Q: The target is a bacterial DUF1858 domain-containing protein: MEFSGDTTLKEVMENEKSKAIMEKHIPGCSNSPMLKMGYSMSLELIASLPQAGISAETYQAILDDLSKL

The starting antibody Fv, its heavy chain (HC) and light chain (LC) each numbered sequentially, is: VH: EVQLLESGGGVVQPGGSLRLSCAASGFTFSNYAMNWVRQAPGRGLEWVSAISWFRGSTYYADSVKGRFTISRDNSKNTLYLQMNSLRAEDTAVYYCAKFLGILDDVDNPESRDYWGQGTLVTVSS VL: DIVMTQSPLSLPVTPGEPASISCRSSQSLVDSGSFGSLDWYLQKPGQSPQLLIYLISDRASGVPDRFSGSGSGTDFTLKISRVEAEDVGVYYCMQKSPTHFTFGQGTRLEIK

In silico complex, binder last:
């Protein structure tokens, strides 16, 4: 599966390799009920929301790691 | 040490304009969303506006939409609030703030919740 | 904008006794597609607000365990198991939703 900023959070969290990347950069995200509320949103949409709090550095690191899968 | 320092407050007549600035230091400003929050004298907190780091998306409270414009200059580590068509009810201390987000790493000191000391805007005839 | 309604607005408490503050939102904060949460802030006299509780129930760094948060949907509660003199100030809930952030009106906690 090819991952990008257009990939939904659900798709990222349902794949074991990409889920591990998310856990690396956002520790505890696998068990977050709040994150599940955003599962239908793309990574890009989440990055644009001020309440999400993903830093630009964290977002880019996630995309970089996902590109290597 | 993270610091947020607001400036540009003052006295202005109704219908006037004012531009607030917030100088940020001690963290990577361009990584984070930023907010303005105000507090009228003797009253509660009111969120005013936010700006995302991603594509510069902006958000406003209904009370200021169409009159206020949030912006940022990442090369100067500065957040701005342009306030137009000011009204008496806009009188408040204005805080620059960085909120802890839903997905933030709470162990990263840069991700923590930080507030400035505020700058006073008085709209008076 | 989502309206946040706090009660009580004034809370005199004897030191050592528990306190409870309620916050209600005009819309659900934690249903499918909302991607929101609720935080609690304390503003001590003469200070900027400080974060106490984030993600409904998680304590911010340095916050004593006598503070706890709970709730879901539209109803949220901050509890202080034993109020101390240093807890004096105004408590605000703040919702974080995809469209806006909104504070409650505030609850002034005082020692009686």
């Amino acid at each position: 599966m090819e991952f990008s900023g257009d990939t939904t959070l659900k798709e990222v969290m349902e794949n074991e390799k990409s889920k591990a990347i998310m856990e690396k950069h956002i520790p505890g995200c696998s068990n977050s009920p709040m994150l599940k509320m955003g599962y239908s949103m793309s990574l890009e949409l989440i990055a644009s929301l001020p309440q999400a709090g993903i830093s630009a550095e964290t977002y880019q690191a996630i995309l970089d790691d996902l590109s290597k899968l | 040490e993270v610091q947020l320092l607001e400036s540009g407050g003052g006295v202005v007549q109704p219908g006037g304009s004012l531009r607030l600035s917030c100088a940020a230091s001690g963290f990577t400003f361009s990584n984070y969303a930023m907010n303005w929050v105000r507090q009228a004298p003797g009253r509660g907190l009111e969120w005013v506006s936010a700006i995302s780091w991603f594509r510069g998306s902006t958000y406003y409270a209904d009370s200021v939409k169409g009159r206020f414009t949030i912006s940022r200059d990442n090369s100067k580590n500065t957040l701005y609030l342009q306030m137009n068509s000011l009204r008496a009810e806009d009188t408040a201390v204005y805080y620059c703030a960085k909120f802890l987000g839903i997905l933030d790493d709470v162990d990263n000191p840069e991700s923590r919740d930080y507030w400035g000391q505020g700058t006073l805007v008085t709209v008076s005839s | 904008d989502i309206v946040m309604t706090q009660s009580p607005l004034s809370l005199p408490v004897t030191p050592g006794e528990p306190a409870s503050i309620s916050c209600r939102s005009s819309q659900s904060l934690v249903d499918s597609g909302s991607f929101g949460s609720l935080d609690w802030y304390l503003q001590k006299p003469g200070q900027s607000p400080q974060l106490l509780i984030y993600l409904i129930s998680d304590r911010a760094s340095g916050v004593p365990d006598r503070f706890s948060g709970s709730g879901s949907g539209t109803d949220f509660t901050l509890k202080i198991s034993r109020v101390e003199a240093e807890d004096v100030g105004v408590y605000y809930c703040m919702q974080k939703s995809p469209t806006h952030f909104t504070f409650g009106q505030g609850t002034r906690l005082e020692i009686k």

A: All structures and binding effects here are computed, and none has been tested by experiment.

Q: Does HC L103F, in CDR-H3, make this a weaker binder?

A: Yes, it is predicted to be weaker, so the starting sequence remains the working design. Leu103 lies against the target's hydrophobic Ile26, Leu35, Ala52 and Ile54, with a backbone hydrogen bond to Ala52. The larger phenylalanine keeps all this and reaches Ile46. Elsewhere, LC Phe35 gains target Met37 and HC Phe54 loses target Ala47. These contacts do not clearly explain the decline.

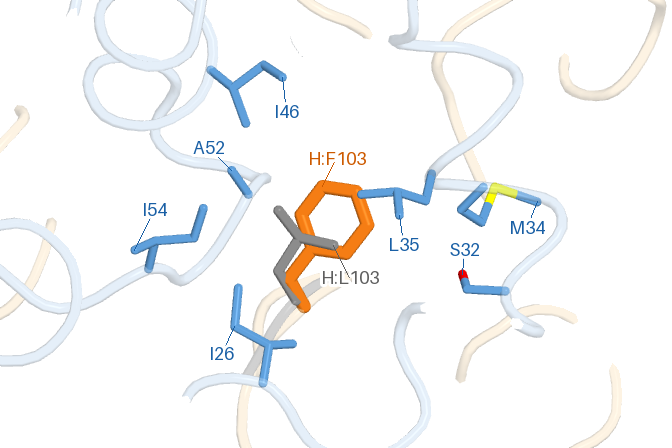
HC L103F, with the old side chain gray, the new one orange, and target residues including Ile26, Leu35 and Ile46 blue. Dashes in these pictures mark polar contacts in a single prediction; the text counts only contacts that most of the models share.

Q: Will the target be bound less tightly after HC S57R and HC L103F together?

A: No, more tightly by prediction, and both enter the working design. Phe103 trades target Ile26 for Met34 and Ile46. In CDR-H2, Ser57 only grazes target Ser48, and arginine only grazes Ser48 and Leu45. HC Arg55 loses its salt bridge to target Glu44, while LC Lys96 gains a backbone hydrogen bond to target Gln51. Since L103F alone fares worse, S57R appears to make the difference in this pairing, perhaps indirectly.

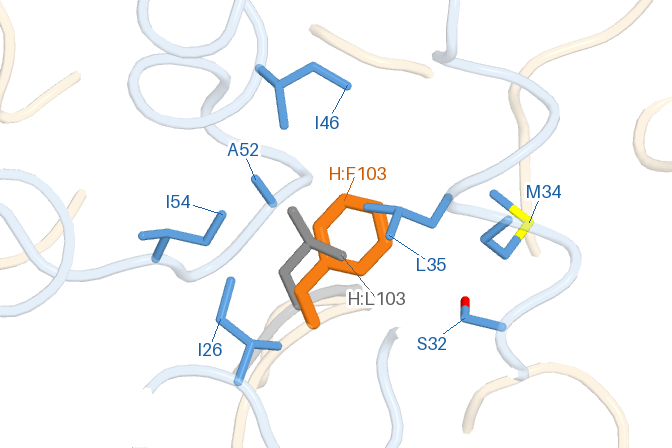
HC L103F beside target Ile26, Met34, Leu35, Ile46, Ala52 and Ile54.

Q: Which way do HC A50K and LC F35L together shift affinity?

A: Sharply downward in the prediction, and the pair is dropped. HC Ala50 rests against target Pro50, while LC Phe35, in CDR-L1, covers target Met34, Met37, Gly38, Met41 and Gln51. The mutant cannot be placed reliably on the target, so its contacts are unknown and this design alone cannot assign blame.

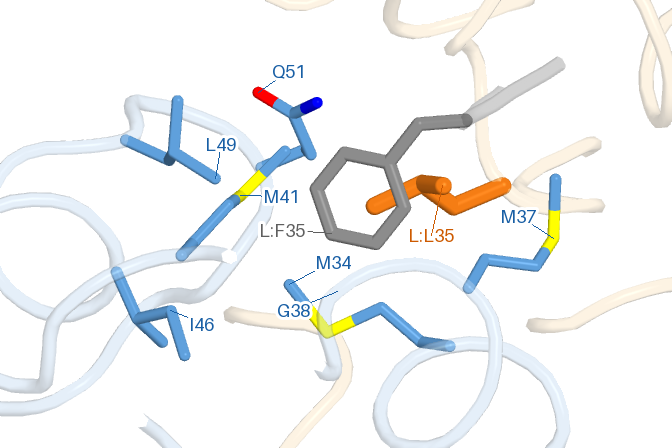
LC F35L with target Met34, Met37, Gly38, Met41 and Gln51.

Q: Is LC F35L alone predicted to be the better binder?

A: No, it is predicted to be comparable, and Phe35 stays. Leucine gives up target Met37 and Gly38 but still packs against Met34 and Met41 and keeps the backbone hydrogen bond to Gln51. A smaller hydrophobic side chain evidently serves among these methionines. That points to A50K in the previous design, where a long, charged lysine probably cannot fit against target Pro50.

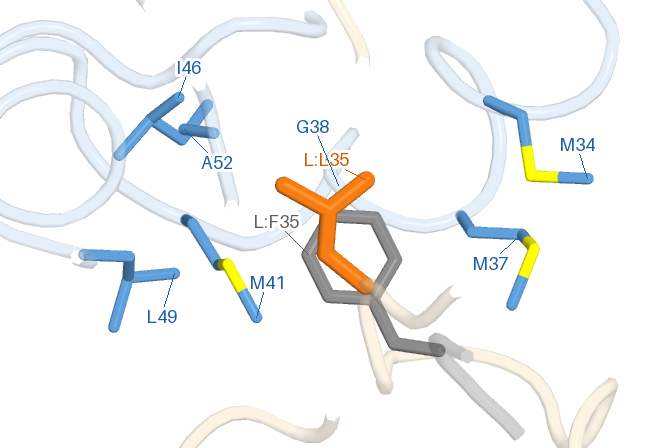
LC F35L near target Met34, Met37, Gly38 and Met41.

Q: Might LC S37T, also in CDR-L1, weaken binding?

A: It is expected to strengthen it, and it joins the working design. Serine only brushes target Met34 and Gln51, whereas threonine packs against Met34. Its extra methyl group plausibly suits that nonpolar side chain, although HC Trp53 also loses contact with target Ser48.

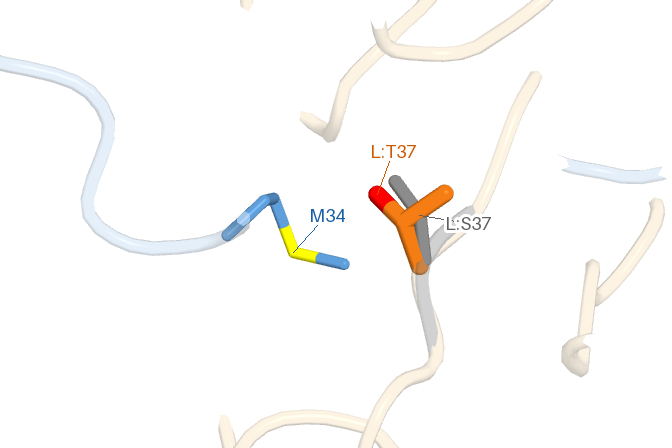
LC S37T next to target Met34.

Q: Will the target be held less tightly after LC S97Y, in CDR-L3?

A: Yes, less tightly in the model, so serine stays. Both residues merely skim target Gln51, so the ring adds bulk without new packing. Its neighbors suffer: LC Lys96 loses its backbone hydrogen bond to Gln51, and LC Pro98 leaves target Leu49. HC Arg57 and HC Tyr59 gain hydrogen bonds to target Ser48, but these apparently do not offset a disturbed CDR-L3.

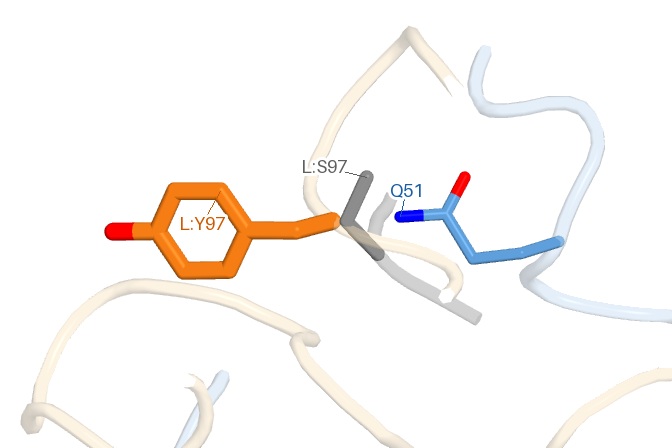
LC S97Y next to target Gln51.

Q: Predict the direction in which LC T99S shifts affinity.

A: Upward; affinity likely rises, and the mutation is kept. Thr99 lightly touches target Leu49 and Pro50, while serine makes no lasting contact. Elsewhere, HC Arg57 gains a hydrogen bond to target Ser48, HC Asp104 gains a backbone hydrogen bond to target Gly53, and HC Phe103 trades packing on target Ala52 for Ile26. LC Thr37 loosens from target Met34, and LC Lys96 loses its bond to target Gln51. Removing a methyl group may let the loops settle differently.

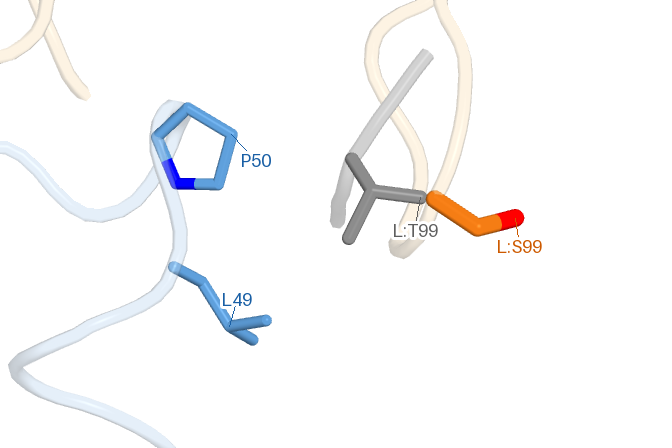
LC T99S near target Leu49 and Pro50.

Q: Is the HC G101T variant predicted to bind better?

A: No, it is predicted to be far worse, and glycine stays. This CDR-H3 residue sits just off the target's Gln51, Ala52 and Gly53 loop. Threonine presses against Gly53, while HC Asn31 loses its packing on target Ser55 and its hydrogen bonds to Glu57. A branched side chain may act as a wedge here, or restrict a backbone shape that glycine allows.

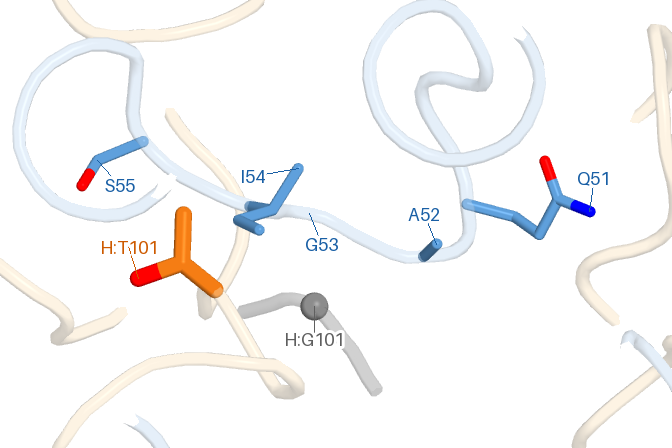
HC G101T alongside the target stretch from Gln51 to Ser55.

Q: Does HC A50S make for a weaker binder?

A: Not weaker, just equivalent by prediction, so alanine remains. Serine packs against target Pro50 as alanine does, and nothing else shifts. Taken with the lysine design, this suggests that small size matters more here than strict hydrophobicity.

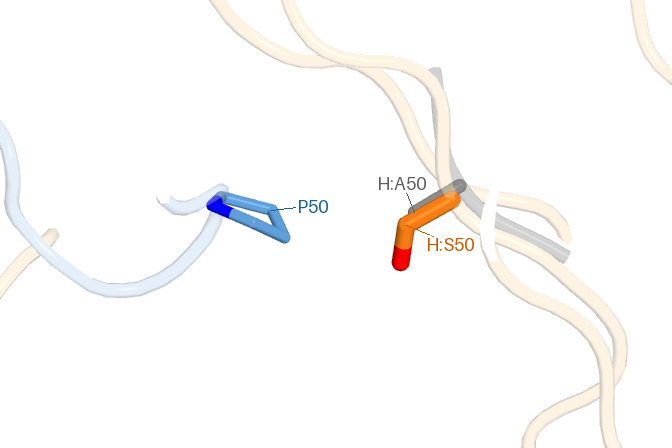
HC A50S against target Pro50.

Q: Will binding be less tight after LC L29I?

A: No, it is modeled as about equally tight, and leucine is retained. Leu29, in CDR-L1, only just reaches target Met37, and isoleucine has no persistent contact. A conservative swap at the rim seems to have little to gain or lose.

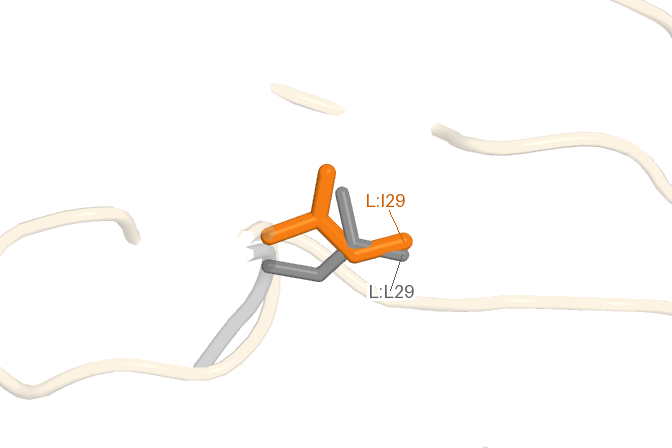
LC L29I, with no target residue close enough to be drawn.

Q: In which direction does HC D104L move affinity?

A: Downward; affinity likely drops, and Asp104 stays. Aspartate packs against target Gly53 and shares a backbone hydrogen bond with it. Leucine keeps only the packing, while HC Ile102 loses packing on target Ala52 and HC Phe103 on Met34. Because the lost bond belongs to the backbone, aspartate may help by holding CDR-H3 in shape.

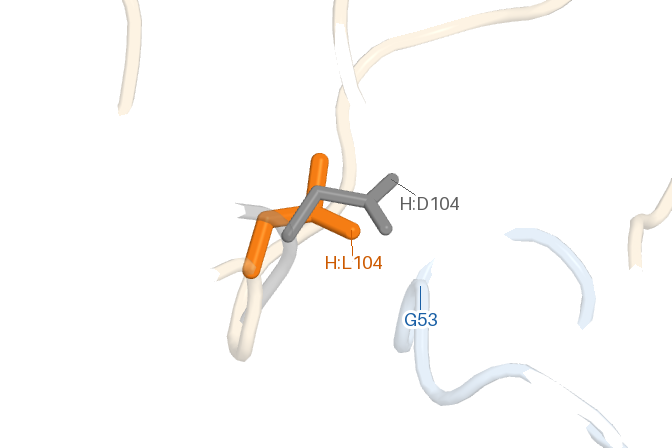
HC D104L next to target Gly53.

Q: Is HC S52D, in CDR-H2, expected to be the better binder?

A: No, it is expected to be worse and is set aside. Ser52 hydrogen-bonds to the backbone of target Ser48, whereas aspartate only packs against that residue. Serine's hydroxyl can donate to a backbone carbonyl and a charged carboxylate cannot, which may explain the loss. HC Asn31 also loses a hydrogen bond to target Glu57.

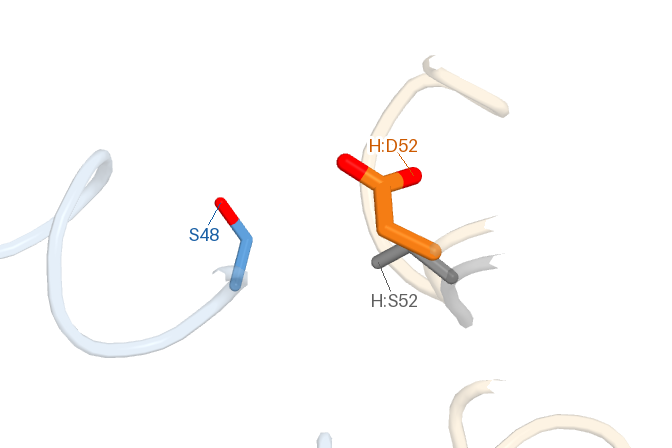
HC S52D next to target Ser48.

Q: Would HC S52I with the reversion HC F103L weaken binding?

A: Yes, the prediction is weaker, and neither is kept. Isoleucine replaces the hydrogen bond to target Ser48 with packing on Ser48 and Pro50, while HC Ala33 and HC Ala50 lose their hold on that proline. Leu103 keeps target Leu35 and packs on Ala52, but gives up Ile26, Met34 and Ile54. Either mutation could be responsible, though losing the serine's bond echoes S52D.

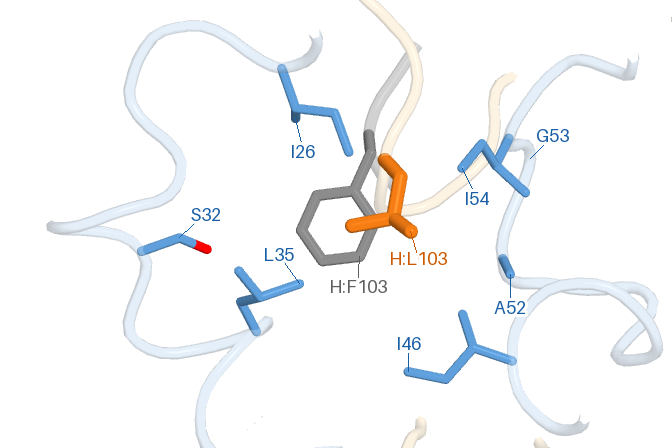
HC F103L among target Ile26, Leu35, Ile46, Ala52 and Ile54.

Q: Will the target be bound less tightly after LC T37A and LC P98Q?

A: Yes, less tightly as computed, so both are dropped. Alanine grazes target Met34, much as threonine now does. Pro98 packs against target Leu49, and glutamine exchanges that for a backbone hydrogen bond to Gln51. Meanwhile, LC Phe35 loses its bond to target Gln51 and HC Asp104 its bond to Gly53. Proline's rigid, nonpolar ring may be missed, but the two effects cannot be separated.

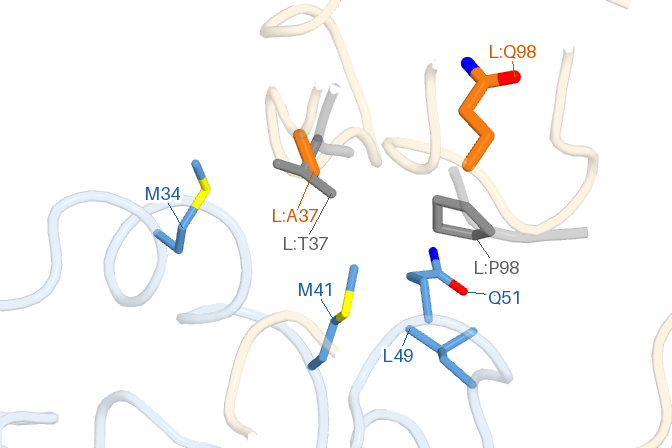
LC P98Q and LC T37A with target Met34, Met41, Leu49 and Gln51.

Q: Predict how HC Y32N, in CDR-H1, shifts affinity.

A: Downward; it likely falls, and tyrosine stays. The ring lies against target Ser55, while the shorter asparagine makes no stable contact. HC Asp104 also loses its backbone bond to target Gly53. Regained packing between LC Thr37 and target Met34 apparently does not compensate.

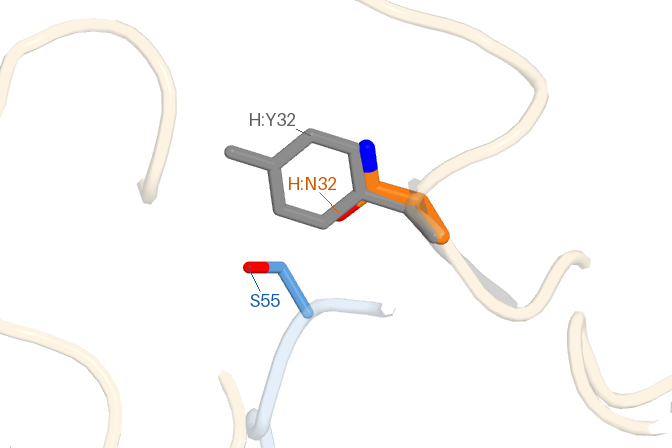
HC Y32N next to target Ser55.

Q: Which design is best overall?

A: The working design carrying HC S57R, HC L103F, LC S37T and LC T99S. It is predicted to bind far better than the start, with a confidently modeled interface: VH: EVQLLESGGGVVQPGGSLRLSCAASGFTFSNYAMNWVRQAPGRGLEWVSAISWFRGRTYYADSVKGRFTISRDNSKNTLYLQMNSLRAEDTAVYYCAKFLGIFDDVDNPESRDYWGQGTLVTVSS VL: DIVMTQSPLSLPVTPGEPASISCRSSQSLVDSGSFGTLDWYLQKPGQSPQLLIYLISDRASGVPDRFSGSGSGTDFTLKISRVEAEDVGVYYCMQKSPSHFTFGQGTRLEIK

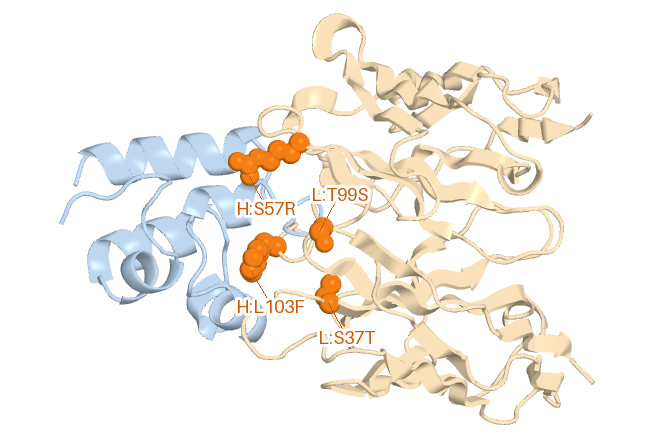
The final complex, with the target pale blue, the binder pale orange and side chains that differ from the start as orange spheres.

Q: What does this target want from a binder?

A: The predictions favor a close fit around the target's Leu49 to Ser55 loop. HC Ile102, Phe103 and Asp104 form backbone hydrogen bonds along target Gln51 to Gly53, with glycine preferred at HC 101. HC Phe103 covers target Ile26, Met34, Leu35 and Ile54, though it is favored only alongside HC Arg57, which bonds to target Ser48. The target's methionine-rich patch accepts phenylalanine or leucine at LC 35, with threonine preferred to serine at LC 37.

Target Pro50 suits a small residue at HC 50, and the Ser48 backbone suits serine at HC 52. Target Ser55 is flanked by aromatic HC Tyr32 and Trp53, while HC Asn31 bonds to target Ala56 and Glu57. In CDR-L3, the predictions favor serine at LC 97 and 99, and possibly proline between them.

They argue against added bulk at HC 101, LC 97 and probably HC 50, against replacing the hydroxyl at HC 52 or the ring at HC 32, and against leucine at HC 104.